Engineer: The target is a DUF3006 domain-containing protein from Bacillales, possibly just one domain of it.

Its sequence is: MMKKHQYTLDRIENGCYVFIDYPAEEQTLLIEVSDDKDVLKEGDIVSIEEIDGSYAIEVLEKETKDMKENVQNLLDKLKNKKR

The starting 91-residue minibinder is: VLFVLKQAVKMLKKDYDDKDALAALDLVIETIDVQEEVRKAKKKAPKKVKKLKKKRNKLLNEAIDAYEDIKKNGGPDVPEKILELLIEELN

Co-folded model of the target and the binder:
């Protein structure tokens, strides 16, 4: 059985998504950008499963939302002098 | 922490039109990217760590210089907290 692995989309480069495994951030996975259904943005947290030489990518909505909230909270802190 | 900081800096760039401010924030992002390469290299390519740390330190110093230049020239306020957090994470 194939196991799902979590990644974050670090960037899009030369027509490829550059994924970094999440949360360890030790491995890089390159997947070609497709005009398929999935529209991915930098910072999305995804589950990637390799099935028969193909990749199935699913955006993890709750984890992505939680990450965006953390980013927004830090951004607010950076604009504000208070700790 | 560095990933959250990088994403926050990318969002912060959207509030600036000043070329010097944008360049300073880009240097912060590049420093974070190289630090992630250092972290990965410690496990997978130890021979590259010294070179990568030199690259990281160069980029950090350039970011610090860019912040100072903006302040000297009366440019827009770029949050120094960003540099403080970045330096903390590199130690």
């Amino acid at each position: 059985m194939m196991k799902k692995h979590q990644y974050t989309l670090d960037r899009i480069e030369n027509g490829c998504y550059v994924f970094i495994d999440y949360p360890a951030e030790e491995q890089t996975l390159l997947i070609e950008v497709s005009d398929d259904k999935d529209v991915l943005k930098e910072g999305d947290i995804v589950s990637i499963e390799e099935i028969d030489g193909s990749y199935a990518i699913e955006v993890l909505e709750k984890e992505t939302k939680d990450m965006k909230e953390n980013v927004q909270n830090l951004l607010d802190k950076l604009k504000n002098k208070k700790r | 922490v560095l990933f959250v900081l990088k994403q926050a800096v990318k969002m912060l760039k959207k509030d600036y039109d000043d070329k010097d401010a944008l360049a300073a924030l880009d240097l912060v992002i590049e420093t974070i990217d190289v630090q992630e390469e250092v972290r990965k290299a410690k496990k997978k390519a130890p021979k590259k760590v010294k070179k990568l740390k030199k690259k990281r330190n160069k980029l950090l110093n350039e970011a610090i210089d860019a912040y100072e230049d903006i302040k000297k020239n009366g440019g827009p306020d770029v949050p120094e907290k960003i540099l403080e957090l970045l330096i903390e994470e590199l130690n």

What is the site like?

Analyst: It has two parts. A helical stretch of the target offers hydrophobic M67, V71, L74, L75 and L78 to binder helices 1 and 4. Nearby strands and loops present acidic D10, E25, E26 and E42 to helices 1 and 2. All structures and binding effects here are computed estimates, not measurements.

Engineer: Call the best design so far the parent. What does D15E do to binding?

Analyst: Predicted binding is about the same. In helix 1, either acid forms a salt bridge with target K79, so the extra length seems unimportant. The parent stays.

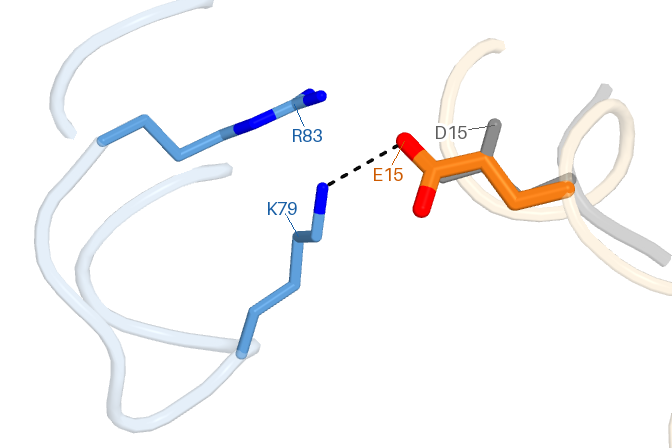
D15E beside target K79 and R83, with the old side chain gray, the new one orange and target residues blue. Each close-up shows one of several predicted models, with close polar atoms joined by dashes; only those that persist from model to model count as bonds in the text.

Engineer: True or false: K44Y would outperform the parent.

Analyst: False, they are predicted to roughly tie. The helix 2 lysine only grazes target E26 and Q27. Tyrosine hydrogen-bonds to Q27, while binder V4 loses contact with target N70. K44 stays.

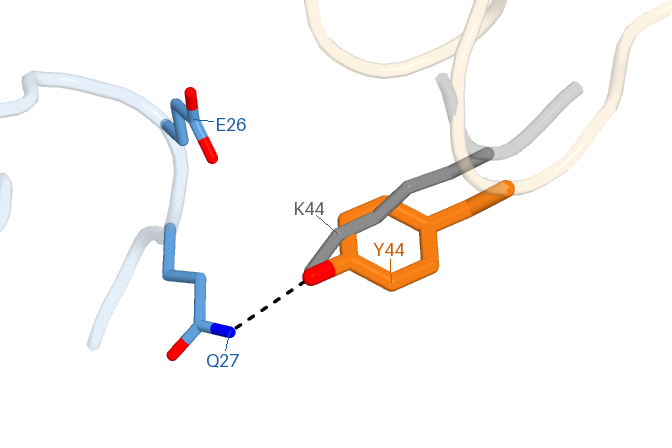
K44Y with target E26 and Q27.

Engineer: Does T31V sacrifice binding strength?

Analyst: No, predicted strength is preserved. Neither side chain at this helix 2 position steadily touches the target. Binder R39 loses its hydrogen bond to the backbone of target A24, at no evident cost. T31 stays.

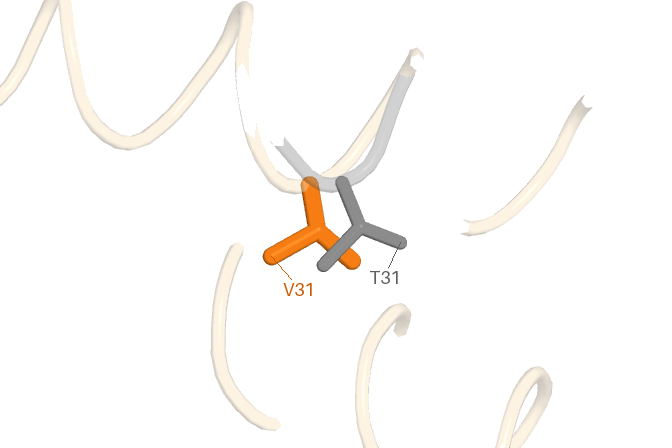
T31V, with no target residue close enough to draw.

Engineer: So if I introduce L5M/I82R, does binding go down?

Analyst: Yes, it is predicted to drop, so the pair is left out. L5 in helix 1 rests against target L74, and I82 in helix 4 against target L78. The variant cannot be placed reliably. A charged arginine probably suits that leucine surface poorly, but neither mutation is tried alone.

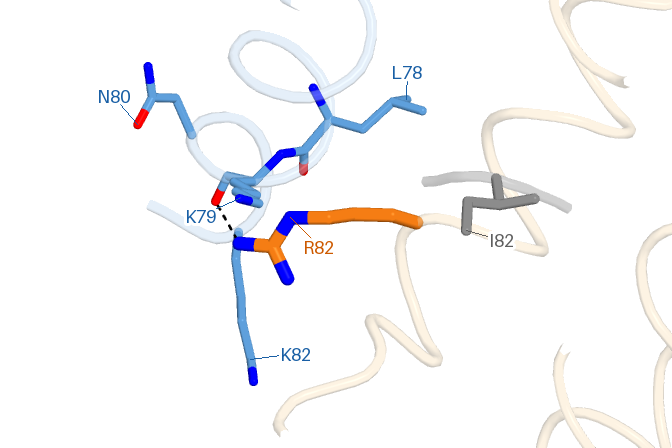
I82R with target L78, K79, N80 and K82.

Engineer: Categorise V1M/R39K: affinity-enhancing, affinity-reducing or affinity-neutral.

Analyst: Affinity-enhancing in the prediction, so this becomes the parent. Position 1, in a loop, has no stable target contact before or after. In helix 2, lysine keeps arginine's salt bridge to target E25 and hydrogen bond to the A24 backbone, but not the bond to the E25 backbone. Binder K10 loses its salt bridge to target E42, and binder D33 no longer sits near the like charge of target D10. These contacts do not clearly explain the gain.

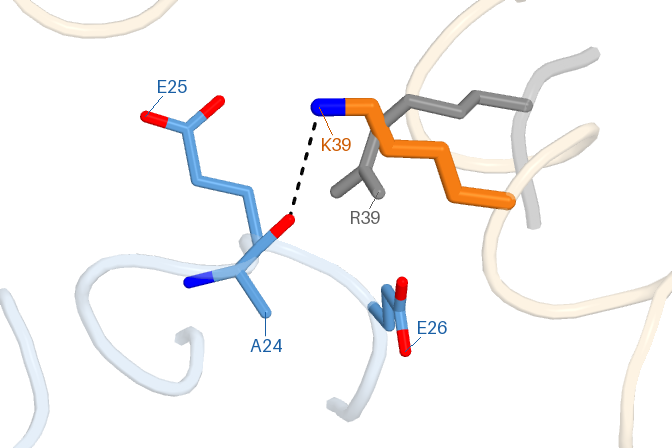
R39K with target A24, E25 and E26.

Engineer: Summarise the binding consequence of K6G.

Analyst: Reduced binding is predicted. K6 in helix 1 pairs with target D10, and the variant's placement is uncertain. Glycine removes the charge and tends to loosen helices, either of which could explain the loss. K6 stays.

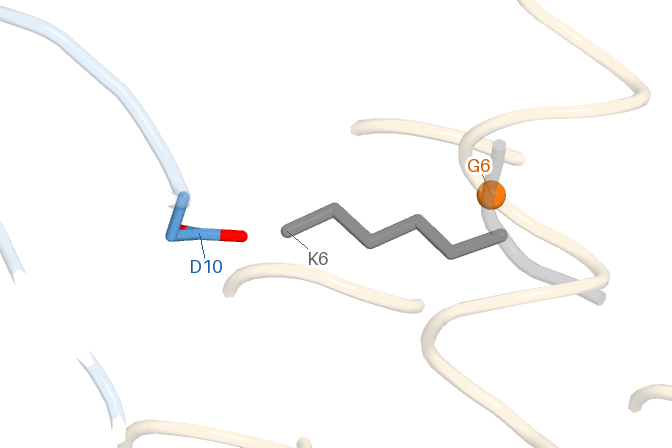
K6G with target D10.

Engineer: True or false: D15E/E36D would outperform the parent.

Analyst: False, they are expected to bind about equally. E15 keeps the salt bridge to target K79 and adds packing against it, while binder K10 regains target E42. In helix 2, D36 still puts a negative charge near target E25, so shortening the acid probably leaves the repulsion in place. Neither mutation is kept.

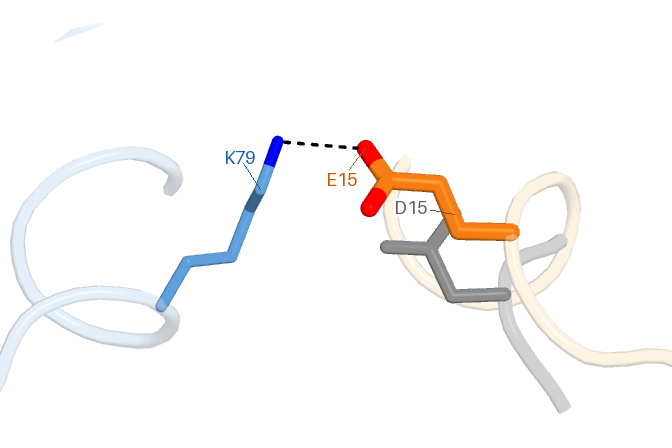
D15E with target K79.

Engineer: Does E80D/K81G sacrifice binding strength?

Analyst: No, modelled strength holds, and the parent stays. In helix 4, position 80 goes from no lasting contact to brushing the target's K81, while glycine gives up most of binder K81's contact with target L78. Binder K10 gains bonds to target E42 and the D10 backbone, but binder D33 nears target D10 and binder V4 loses target N70. These shifts may offset one another.

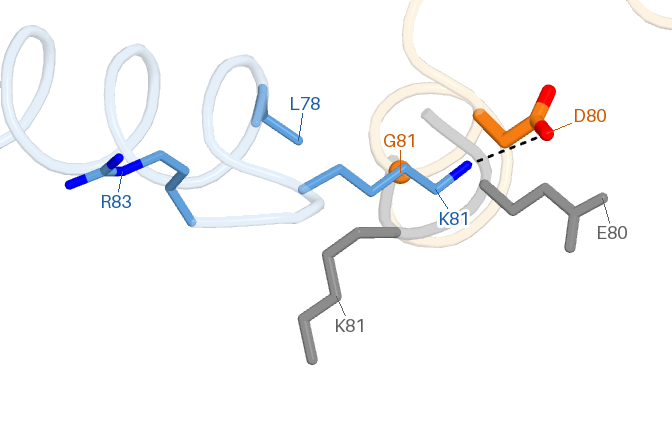
E80D/K81G with target L78, K81 and R83.

Engineer: If I introduce E36F, does binding go down?

Analyst: No, it is predicted to go up. Glutamate holds a negative charge beside target E25, whereas phenylalanine lies against target I20 and E25. Trading repulsion for packing probably helps, which fits the lack of gain with aspartate there. Binder F3 also gains contact with target D10 and binder K10 pairs with target E42, though binder D33 again approaches target D10. This is the new parent.

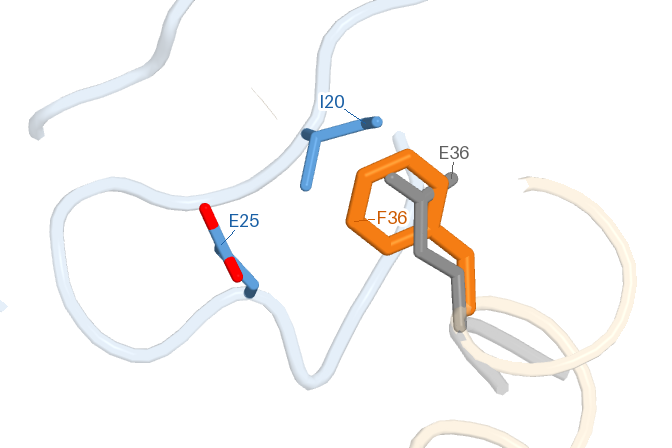
E36F with target I20 and E25.

Engineer: Is F3K/L12A affinity-enhancing, affinity-reducing or affinity-neutral?

Analyst: Strongly affinity-reducing, as modelled. In helix 1, F3 nestles among target T8, L9, D10, G43 and M67, and L12 covers target L75 and K79. The variant has no dependable bound arrangement. Losing two large hydrophobic side chains is the likely cause, though their shares cannot be separated. The parent stays.

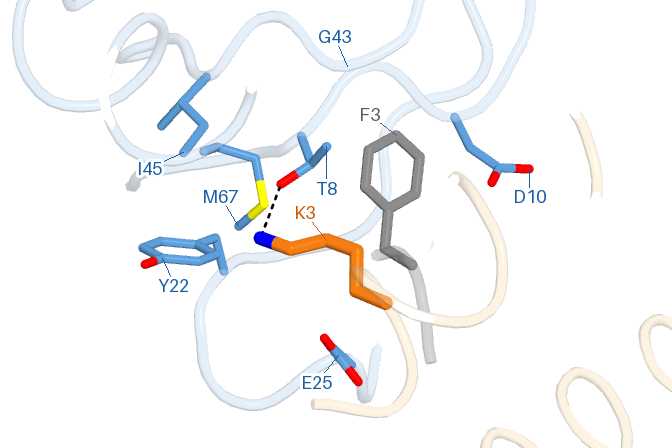
F3K with target residues including T8, D10, E25, G43 and M67.

Engineer: Summarise what M1T/M11I does to binding.

Analyst: Computed binding is reduced, so neither is kept. T1 hydrogen-bonds to target E25, which M1 only skims. In helix 1, I11 touches target L75 as methionine does, but binder L5 loses target L74. Branched isoleucine may shift how the helix sits, although M1T could also be responsible.

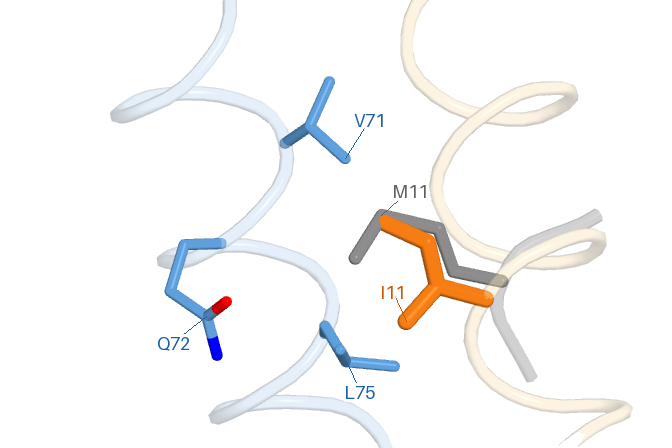
M11I with target V71, Q72 and L75.

Engineer: True or false: L2K/F3K would outperform the parent.

Analyst: False, it is predicted to bind far more weakly. In helix 1, L2 grazes target E25, and K2 only brushes target D10, I20 and E25. K3 retains just target T8 from phenylalanine's broad footprint and loses the backbone hydrogen bond to E25. Binder F36 gains target E26, while binder K39 stops packing against E25. Both variants containing F3K fare very poorly, which points to the lost packing at position 3 without isolating it. The parent stays.

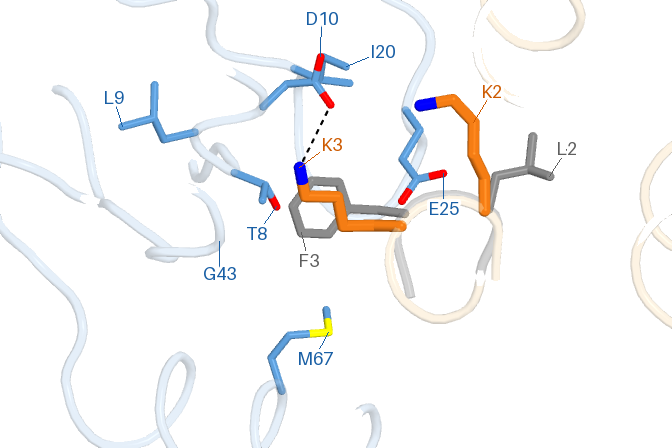
L2K/F3K with target T8, L9, D10, I20, E25, G43 and M67.

Engineer: Does D77F sacrifice binding strength?

Analyst: No, expected strength is preserved. This loop position makes no consistent target contact with either residue, so the ring apparently has nothing to grip. D77 stays.

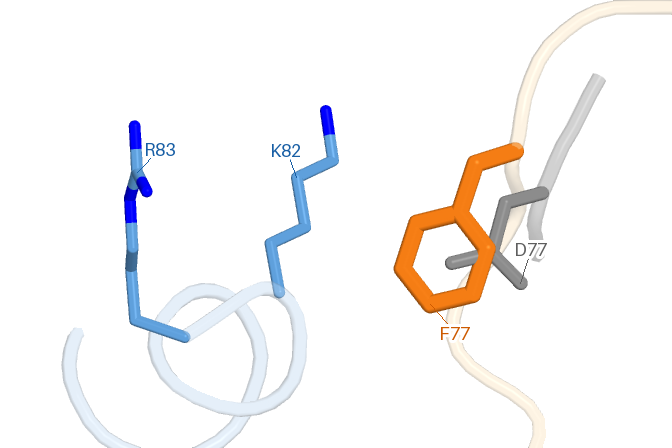
D77F with target K82 and R83.

Engineer: So if I introduce K39R, does binding go down?

Analyst: No, predicted binding rises, and the starting arginine returns to the parent. Both residues form a salt bridge with target E25. Arginine hydrogen-bonds to the backbone of E25 instead of A24, and gives up lysine's packing against E25 and E26. Its broad charged head may fit this loop better. The earlier V1M/R39K gain may therefore come from methionine, or the preference at position 39 may change once F36 is present.

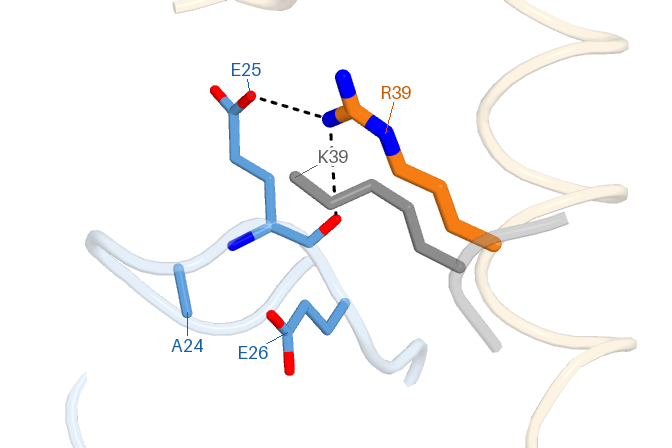
K39R with target A24, E25 and E26.

Engineer: How would you categorise K40D's effect on affinity?

Analyst: As enhancing, by prediction, and it is carried forward. In helix 2, lysine leans on target T28. Aspartate keeps that contact and hydrogen-bonds to the T28 backbone, while its own backbone bonds to that of target E26. Binder K44 also bonds to the T28 backbone, and binder R39 and P79 settle against target E26 and L78 respectively, though binder M1 leaves target M67. The shorter side chain may let the backbones approach, outweighing an added negative charge near an acidic loop.

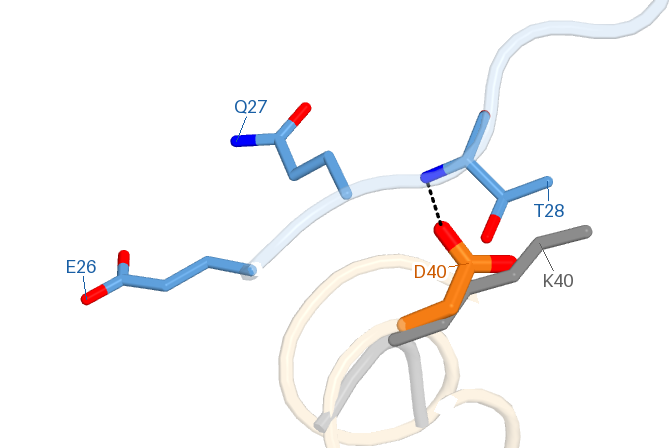
K40D with target E26, Q27 and T28.

Engineer: Summarise the binding consequence of F3L.

Analyst: Predicted binding is essentially unaltered. Leucine keeps target T8, D10 and the backbone hydrogen bond to E25, trading packing against G43 and M67 for I20 and E25. Binder A8 loses target L75, while binder E89 is no longer near the like charge of target E25. A large hydrophobic residue seems sufficient here, even without a ring. F3 stays.

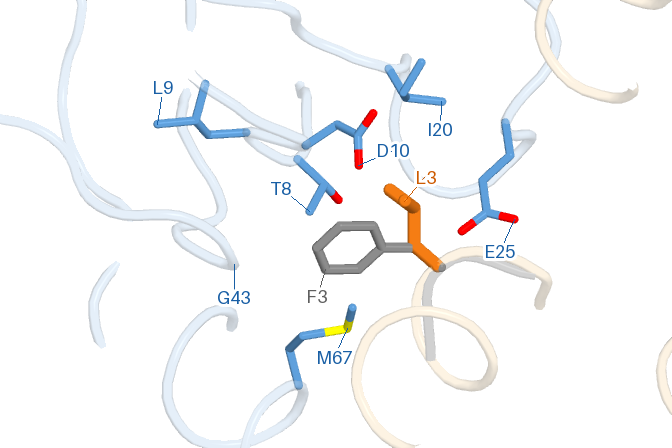
F3L with target T8, L9, D10, I20, E25, G43 and M67.

Engineer: Which design is best overall?

Analyst: The starting design with V1M/E36F/K40D. It is predicted to bind far better than the start, with a confidently modelled interface.

Its sequence is: MLFVLKQAVKMLKKDYDDKDALAALDLVIETIDVQFEVRDAKKKAPKKVKKLKKKRNKLLNEAIDAYEDIKKNGGPDVPEKILELLIEELN

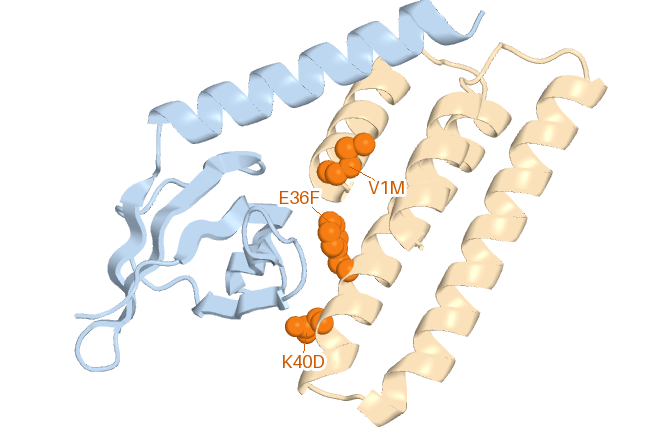
The final complex, with the target pale blue, the binder pale orange and the V1M/E36F/K40D side chains as orange spheres.

Engineer: What does this target want from a binder?

Analyst: The predictions favor a large hydrophobic side chain at binder position 3 and a nonpolar face against the target's helical stretch, supplied by V4, L5, A8, M11, L12 and I82. Around it, binder K6, K10 and D15 pair with target D10, E42 and K79 respectively, and either acid serves at 15. In helix 2, they favor phenylalanine over an acid at 36, arginine at 39 alongside it, and aspartate at 40 near the target's backbone.

They disfavor glycine at 6, and variants that put charge at 3 or 82 or trim L12, although those mutations appear only in pairs. Changes at 31 and 77, which lack steady target contact, bring no predicted benefit.